# Side-chain swaps in a minibinder against a DksA C4-type domain-containing protein

The target, a DksA C4-type domain-containing protein from Aeromonadaceae: MPSKLLDALLLAMPLSPTLESWRQHLINHLNYPVQGAQSLFIGDPVLVIVSFQPDRAEVLLPSMEWRHHDMQTTKPSSRGVVDERSGSLEQLLALVDECIALRLKSFHECSRCGKRCAPEALGSLMGEPTCRDCLKGRRVLF

The starting binder, 82 residues in three helices: SYLTRIYTLYLMIEFQAREIRIKREEEGIGMNPDIRRFYALKDEFDRIFERSYDPGADYREILEELEAVLAKATAVYAKIMQ

This is the structural model for those sequences.
């Protein structure tokens, strides 16, 4: 997929100069890969999302919700909004760092291969956390 | 891995839908043909995404299908958000 083309198409709403500088700081100064434009998807797997509007930035975590037969990623959970008038880059960065730390606490090691995985990539094999790659081709419950 | 890329694409289309809903609420925009087409593409995306939970799922094939649908959805999303 040409991710560069998708990134260029995703910045649909112009931001204030302040918000644009915050967006550029996140893109350029975090130690994680960043994808997206209007919403920044930080990390691989995604650790935190920052959704930009013209005058504010919202920070969200991916969340999981049990459905039918398995756990699925559903709507992201809003953790806070930092607006241009009352907020600062330092407040935005602190919220982002807090969310990354919280998200990483939900990661677990696969009992089969030892790889540390996000919850959405884990199922269960005989009652133990097992990544979906290790579950591939098996009849298991998630 | 293919699976983490699948989840990233899922989040991307979820946020496109979210931004469309915000714009519709703020501007009082009803269901027009572009918005209807976006939701149809998101429904197609969601059906393909759900296959990633099937036993023996082919993540490479699913990812390729999701990328194709997301590209179409993104083009419509960009038109809506102009």
């Amino acid at each position: 997929m040409p991710s560069k083309l998708l990134d260029a198409l995703l910045l649909a709403m112009p931001l204030s100069p302040t918000l644009e500088s915050w967006r550029q700081h996140l893109i350029n100064h975090l130690n994680y890969p960043v994808q997206g434009a209007q919403s920044l998807f930080i990390g691989d797997p995604v650790l935190v999302i920052v959704s930009f509007q013209p005058d504010r930035a919202e920070v969200l975590l991916p969340s999981m919700e049990w459905r039918h037969h398995d756990m699925q990623t559903t709507k992201p959970s809003s953790r806070g909004v930092v607006d241009e008038r009352s907020g600062s880059l330092e407040q935005l960065l602190a919220l982002v760092d807090e969310c990354i730390a919280l998200r990483l606490k939900s990661f677990h090691e696969c009992s089969r291969c030892g790889k540390r995985c996000a919850p959405e990539a884990l199922g269960s094999l005989m009652g133990e956390p097992t990544c979906r790659d290790c579950l591939k081709g098996r009849r298991v419950l998630f | 891995s293919y699976l983490t890329r699948i989840y990233t694409l899922y989040l991307m289309i979820e946020f496109q839908a979210r931004e469309i809903r915000i714009k519709r609420e703020e501007e009082g925009i009803g269901m027009n043909p572009d918005i209807r087409r976006f939701y149809a593409l998101k429904d197609e995306f969601d059906r393909i995404f759900e296959r990633s939970y099937d036993p023996g799922a082919d993540y490479r094939e699913i990812l390729e299908e999701l990328e194709a649908v997301l590209a179409k959805a993104t083009a419509v999303y960009a038109k809506i958000m102009q």

The site centres on target strands that present Phe41, Ile49, Leu60 and Pro76 alongside the polar Ser39, Ser51 and Glu58. Binder helix 1 lies across them, while helix 2 reaches target Met71 and Arg132. All structures and binding outcomes here are computed predictions, and none comes from an experiment. Each candidate is compared with the parent sequence, meaning the best design up to that point.

## Helix 1 and the end of helix 2

Binding-wise, the T8I+Y53I candidate is predicted to be severely impaired. In the parent sequence, binder Thr8 rests against target Val46, and binder Tyr53 against target Met71, Gln72 and Arg132. With both isoleucines the binder cannot be placed reliably, and neither swap can be blamed alone.

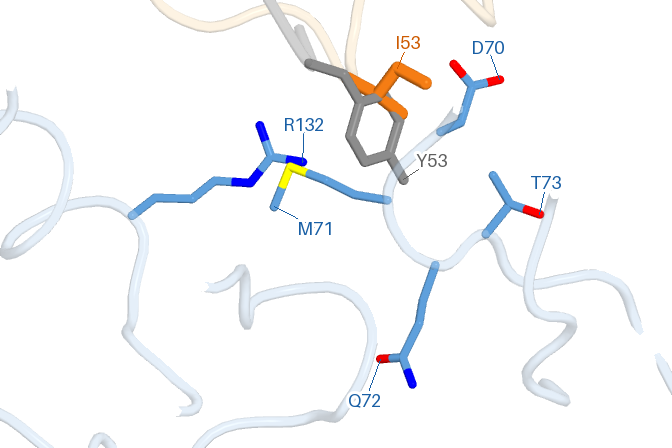
Y53I, with the old side chain in gray, the new one in orange, and target residues including Met71, Gln72 and Arg132 in blue. Dashes in these pictures mark polar contacts in a single prediction; the discussion ignores those that don't recur across predictions.

M12I is expected to impair binding greatly. Binder Met12 lies against target Gln35 and Phe41, whereas isoleucine only grazes target Leu6 in a different binding arrangement. A shorter, branched side chain may lack the reach and flexibility to meet that ring.

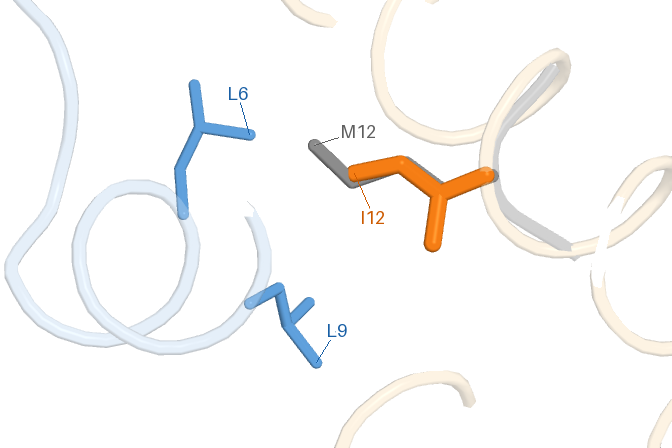
M12I near target Leu6 and Leu9, with the old binder laid onto the new pose.

In the R18H candidate, the modelled bond with the target is stronger than in the parent sequence. Binder Arg18 forms a salt bridge with target Glu58; histidine hydrogen-bonds to the same carboxylate and adds packing against target Leu60 and Pro76. The binder shifts, and its Phe15 gives up those residues. A compact polar ring seems to suit this boundary between charged and nonpolar surface. R18H is carried forward.

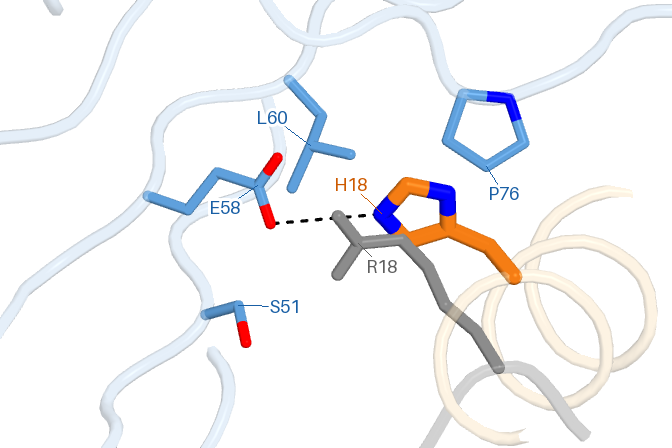
R18H among target Ser51, Glu58, Leu60 and Pro76.

For L3Q+Y7R, near the start of helix 1, predicted affinity is lower than for the parent sequence. Binder Gln3 keeps leucine's contact with target Arg132. Binder Arg7 still meets target Glu120 and Ala121, but lacks tyrosine's hydrogen bonds to target Arg132 and the Gln72 and Glu120 backbones. Binder Ser52 also loses its hydrogen bonds to target Arg132. Positive charge near that arginine may be unwelcome, though the swaps are not separated.

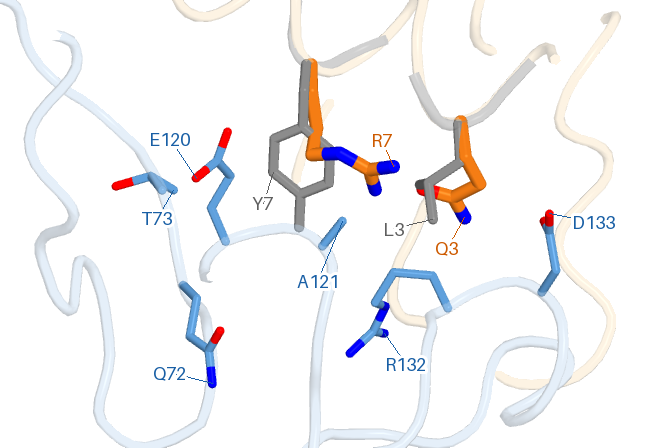
L3Q+Y7R near target Gln72, Glu120, Ala121 and Arg132.

## Along the target's strands

The L11G+E14L candidate is predicted to bind far more weakly. Binder Leu11 nestles among target Val46, Ile49, Pro62, Thr74 and Lys75, while binder Glu14 only brushes target residues 74 to 76. No dependable complex emerges. Glycine plausibly empties a hydrophobic pocket and loosens helix 1, but E14L may contribute.

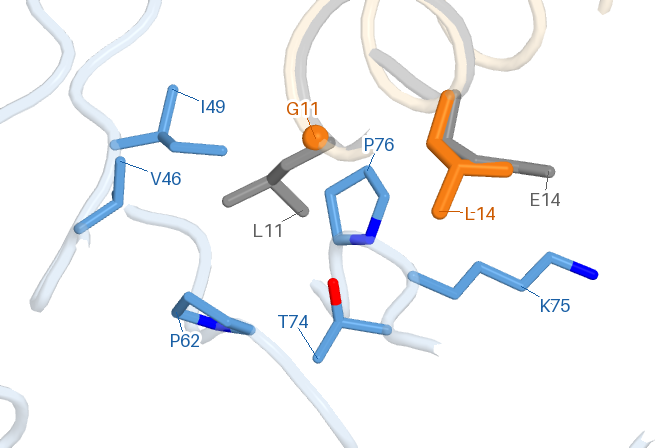
L11G+E14L laid onto the earlier design's pose, with target Val46, Ile49, Pro62 and Thr74 to Pro76.

Y10D+Y53Q is expected to weaken binding sharply. Binder Tyr10 leans on target Thr73, and binder Tyr53 contacts target Met71 and Arg132 while hydrogen-bonding to the target's Gln72 backbone. With both rings gone and a charge added, the binder's placement is uncertain, so the contacts cannot apportion the loss.

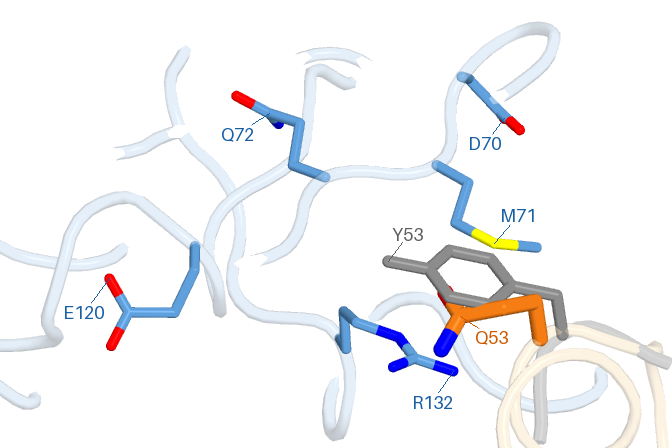
Y53Q laid onto the earlier design's pose, near target Met71, Gln72 and Arg132.

With F49L, the computed bond with the target is much weaker than in the parent sequence. Binder Phe49, on helix 2, covers target Met71 and Thr73, and the leucine version finds no convincing fit. Since leucine is also nonpolar, hydrophobicity alone appears insufficient here.

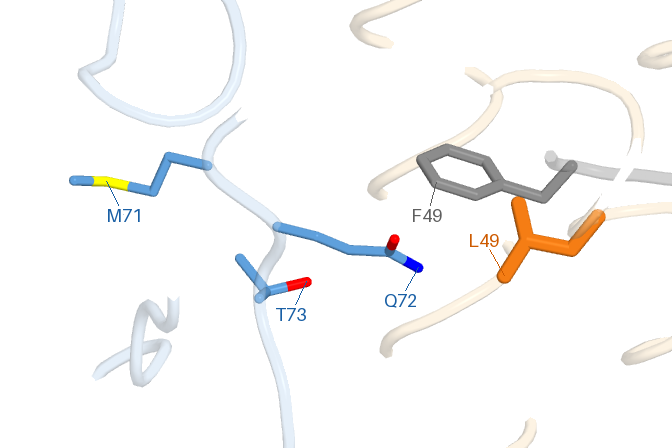
F49L beside target Met71, Gln72 and Thr73.

Candidate E14I+Y59Q has far lower predicted affinity than the parent sequence. It replaces binder Glu14, at the fringe of target Thr74 to Pro76, and binder Tyr59, which meets target Lys136 from helix 3. The resulting complex is too uncertain to read. Both nonpolar replacements of Glu14 accompany large losses, but neither comes alone.

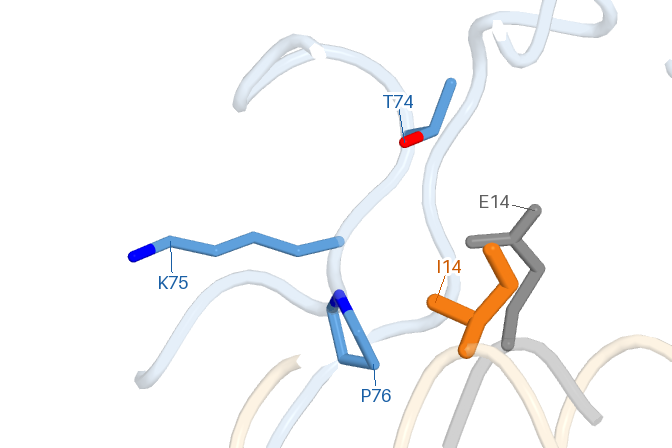
E14I beside target Thr74, Lys75 and Pro76.

Binding-wise, F15H is modelled as heavily impaired. Binder Phe15 sits against target Ser39, Phe41, Ile49 and Ser51; with histidine, the binder docks differently and this position meets target Gln53 and Pro54. The original patch probably prefers a nonpolar partner.

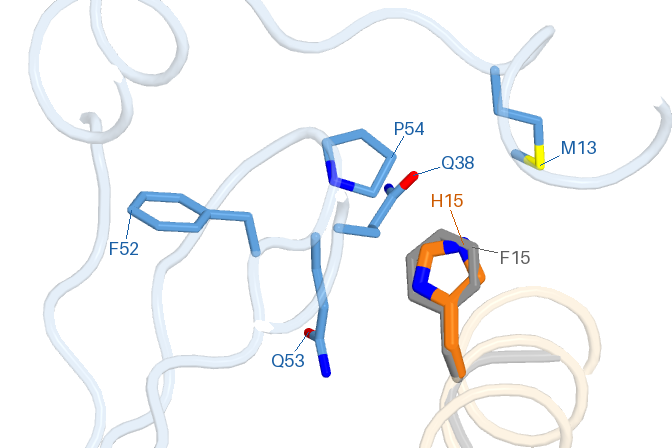
F15H near target Phe52, Gln53 and Pro54, with the old binder laid onto the new pose.

F49H is predicted to impair binding severely. Binder Phe49's packing against target Met71 and Thr73 gives way to an unresolved arrangement. As neither leucine nor a smaller polar ring substitutes, the position seems to need a broad, nonpolar aromatic face.

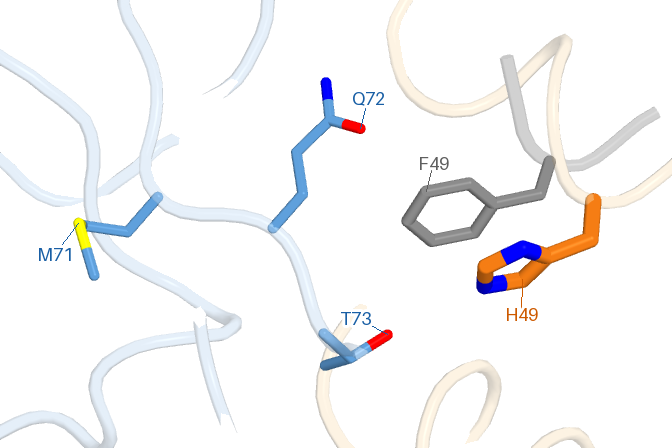
F49H with target Met71, Gln72 and Thr73.

## Helix 3

In the Y77R candidate, the predicted bond with the target is about as strong as in the parent sequence. Binder Tyr77 touches target Leu10 in the starting design but has no persistent partner by now, and arginine merely skims the target's Leu11. Contacts elsewhere come and go, the position looks peripheral, and the swap is not kept.

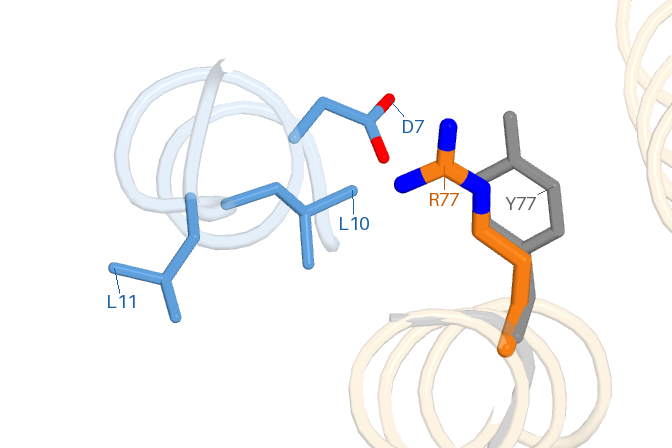
Y77R near target Asp7, Leu10 and Leu11.

## The binding face of helix 1

For Y10N+F15I, computed affinity is higher than for the parent sequence. Binder Asn10 trades tyrosine's packing against target Thr73 for a hydrogen bond to the target's Thr74 backbone. Binder Ile15 retains target Phe41 and Ile49, and exchanges the target's Ser39 and Ser51 for Leu60 and Pro76. An amide against backbone and a hydrocarbon among nonpolar residues both make chemical sense, but the credit cannot be divided. Both swaps are carried forward.

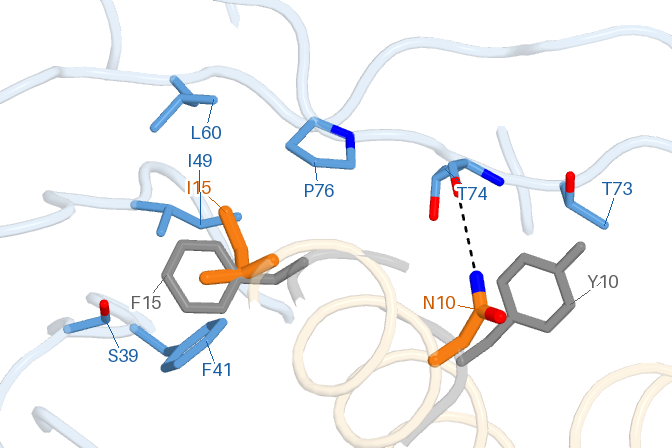
Y10N+F15I with target Phe41, Ile49, Leu60, Thr73, Thr74 and Pro76.

Predicted binding is improved in the Y7N candidate. Binder Tyr7 lies against target Glu120 and Ala121 and hydrogen-bonds to target Arg132 and the Glu120 backbone; asparagine keeps only the packing against Glu120. However, binder Leu3, Leu11 and Tyr53 gain contacts with target Ala121, Lys75 and Thr73, respectively. A small neutral residue may let its neighbours settle closer, as a long, charged arginine would not. Y7N joins the parent sequence.

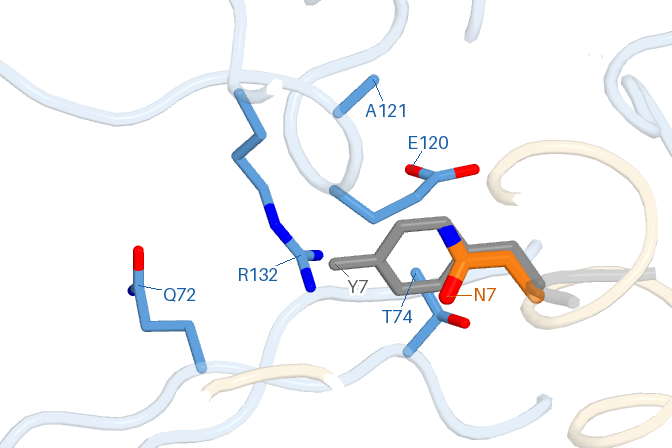
Y7N near target Glu120, Ala121 and Arg132.

## Around target Met71 and Ser51

Y53Q is expected to make little difference to binding. Binder Gln53 keeps target Met71 and hydrogen-bonds to target Arg132, perhaps offsetting lost contacts with target Gln72 and Thr73. This casts suspicion on Y10D in the earlier pair, although the parent sequence has since changed. Tyrosine stays.

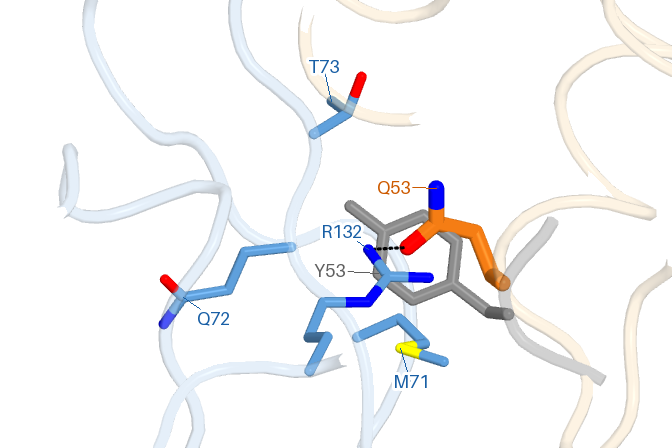
Y53Q among target Met71, Gln72, Thr73 and Arg132.

With Y53H, the modelled bond with the target is roughly as strong as in the parent sequence. Binder His53 leaves target Met71, Thr73 and Arg132, instead touching target Arg67 and hydrogen-bonding to target Asp70 and Gln72. The position apparently accepts several hydrogen-bonding side chains. The swap is not retained.

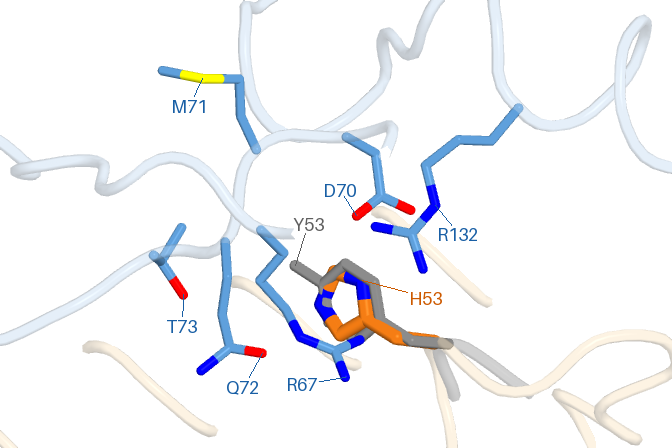
Y53H with target Arg67, Asp70, Met71, Gln72 and Arg132.

Candidate E19D, on helix 1, has a predicted affinity similar to that of the parent sequence. Binder Glu19 hydrogen-bonds to target Ser39 and Ser51, while the shorter aspartate keeps only Ser51 and approaches the like-charged target Glu58. The contacts do not explain why this costs so little. Glutamate stays.

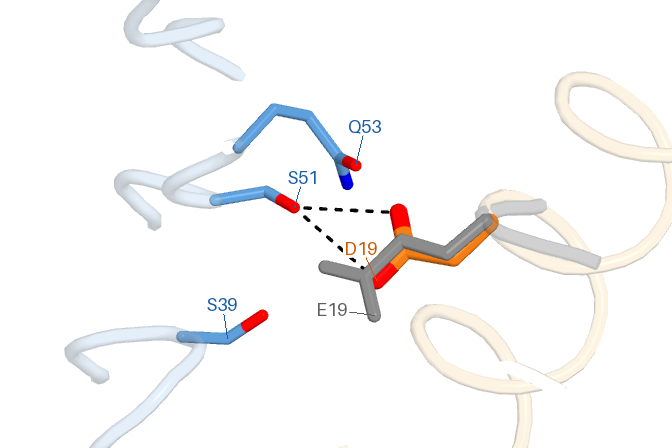
E19D beside target Ser39, Ser51 and Gln53.

## The whole interface

The best design overall carries Y7N+Y10N+F15I+R18H and is predicted to bind far better than the start, with a confidently modelled interface.

Its sequence: SYLTRINTLNLMIEIQAHEIRIKREEEGIGMNPDIRRFYALKDEFDRIFERSYDPGADYREILEELEAVLAKATAVYAKIMQ

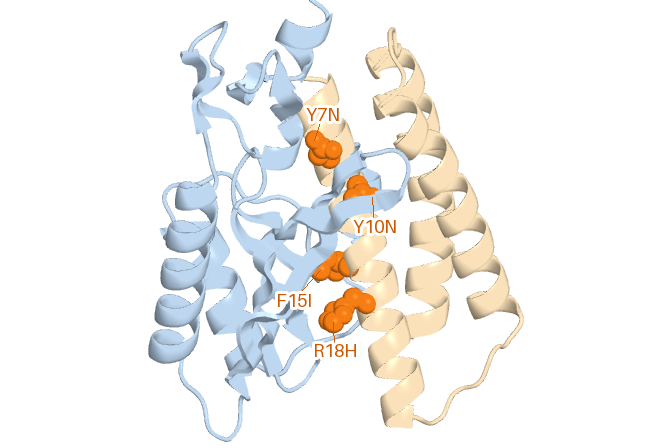
The final complex, with the target in pale blue, the binder in pale orange, and the side chains that differ from the start as orange spheres.

The predictions favor a nonpolar centre on binder helix 1, with Leu11, Met12 and Ile15 covering the target surface around Phe41 and Ile49. They also favor binder Phe49 on helix 2, against target Thr73. Compact polar residues suit the flanks: binder His18 by target Glu58 and Leu60, binder Asn7 by target Glu120, and binder Asn10, assessed only together with Ile15, at the target's Thr74 backbone. Binder positions 19, 53 and 77 tolerate the polar alternatives tried singly.

The clearest things to avoid in the binder are isoleucine at 12, histidine at 15, and leucine or histidine at 49. Paired swaps argue more tentatively against glycine at 11, aspartate at 10, arginine at 7 and nonpolar residues at 14.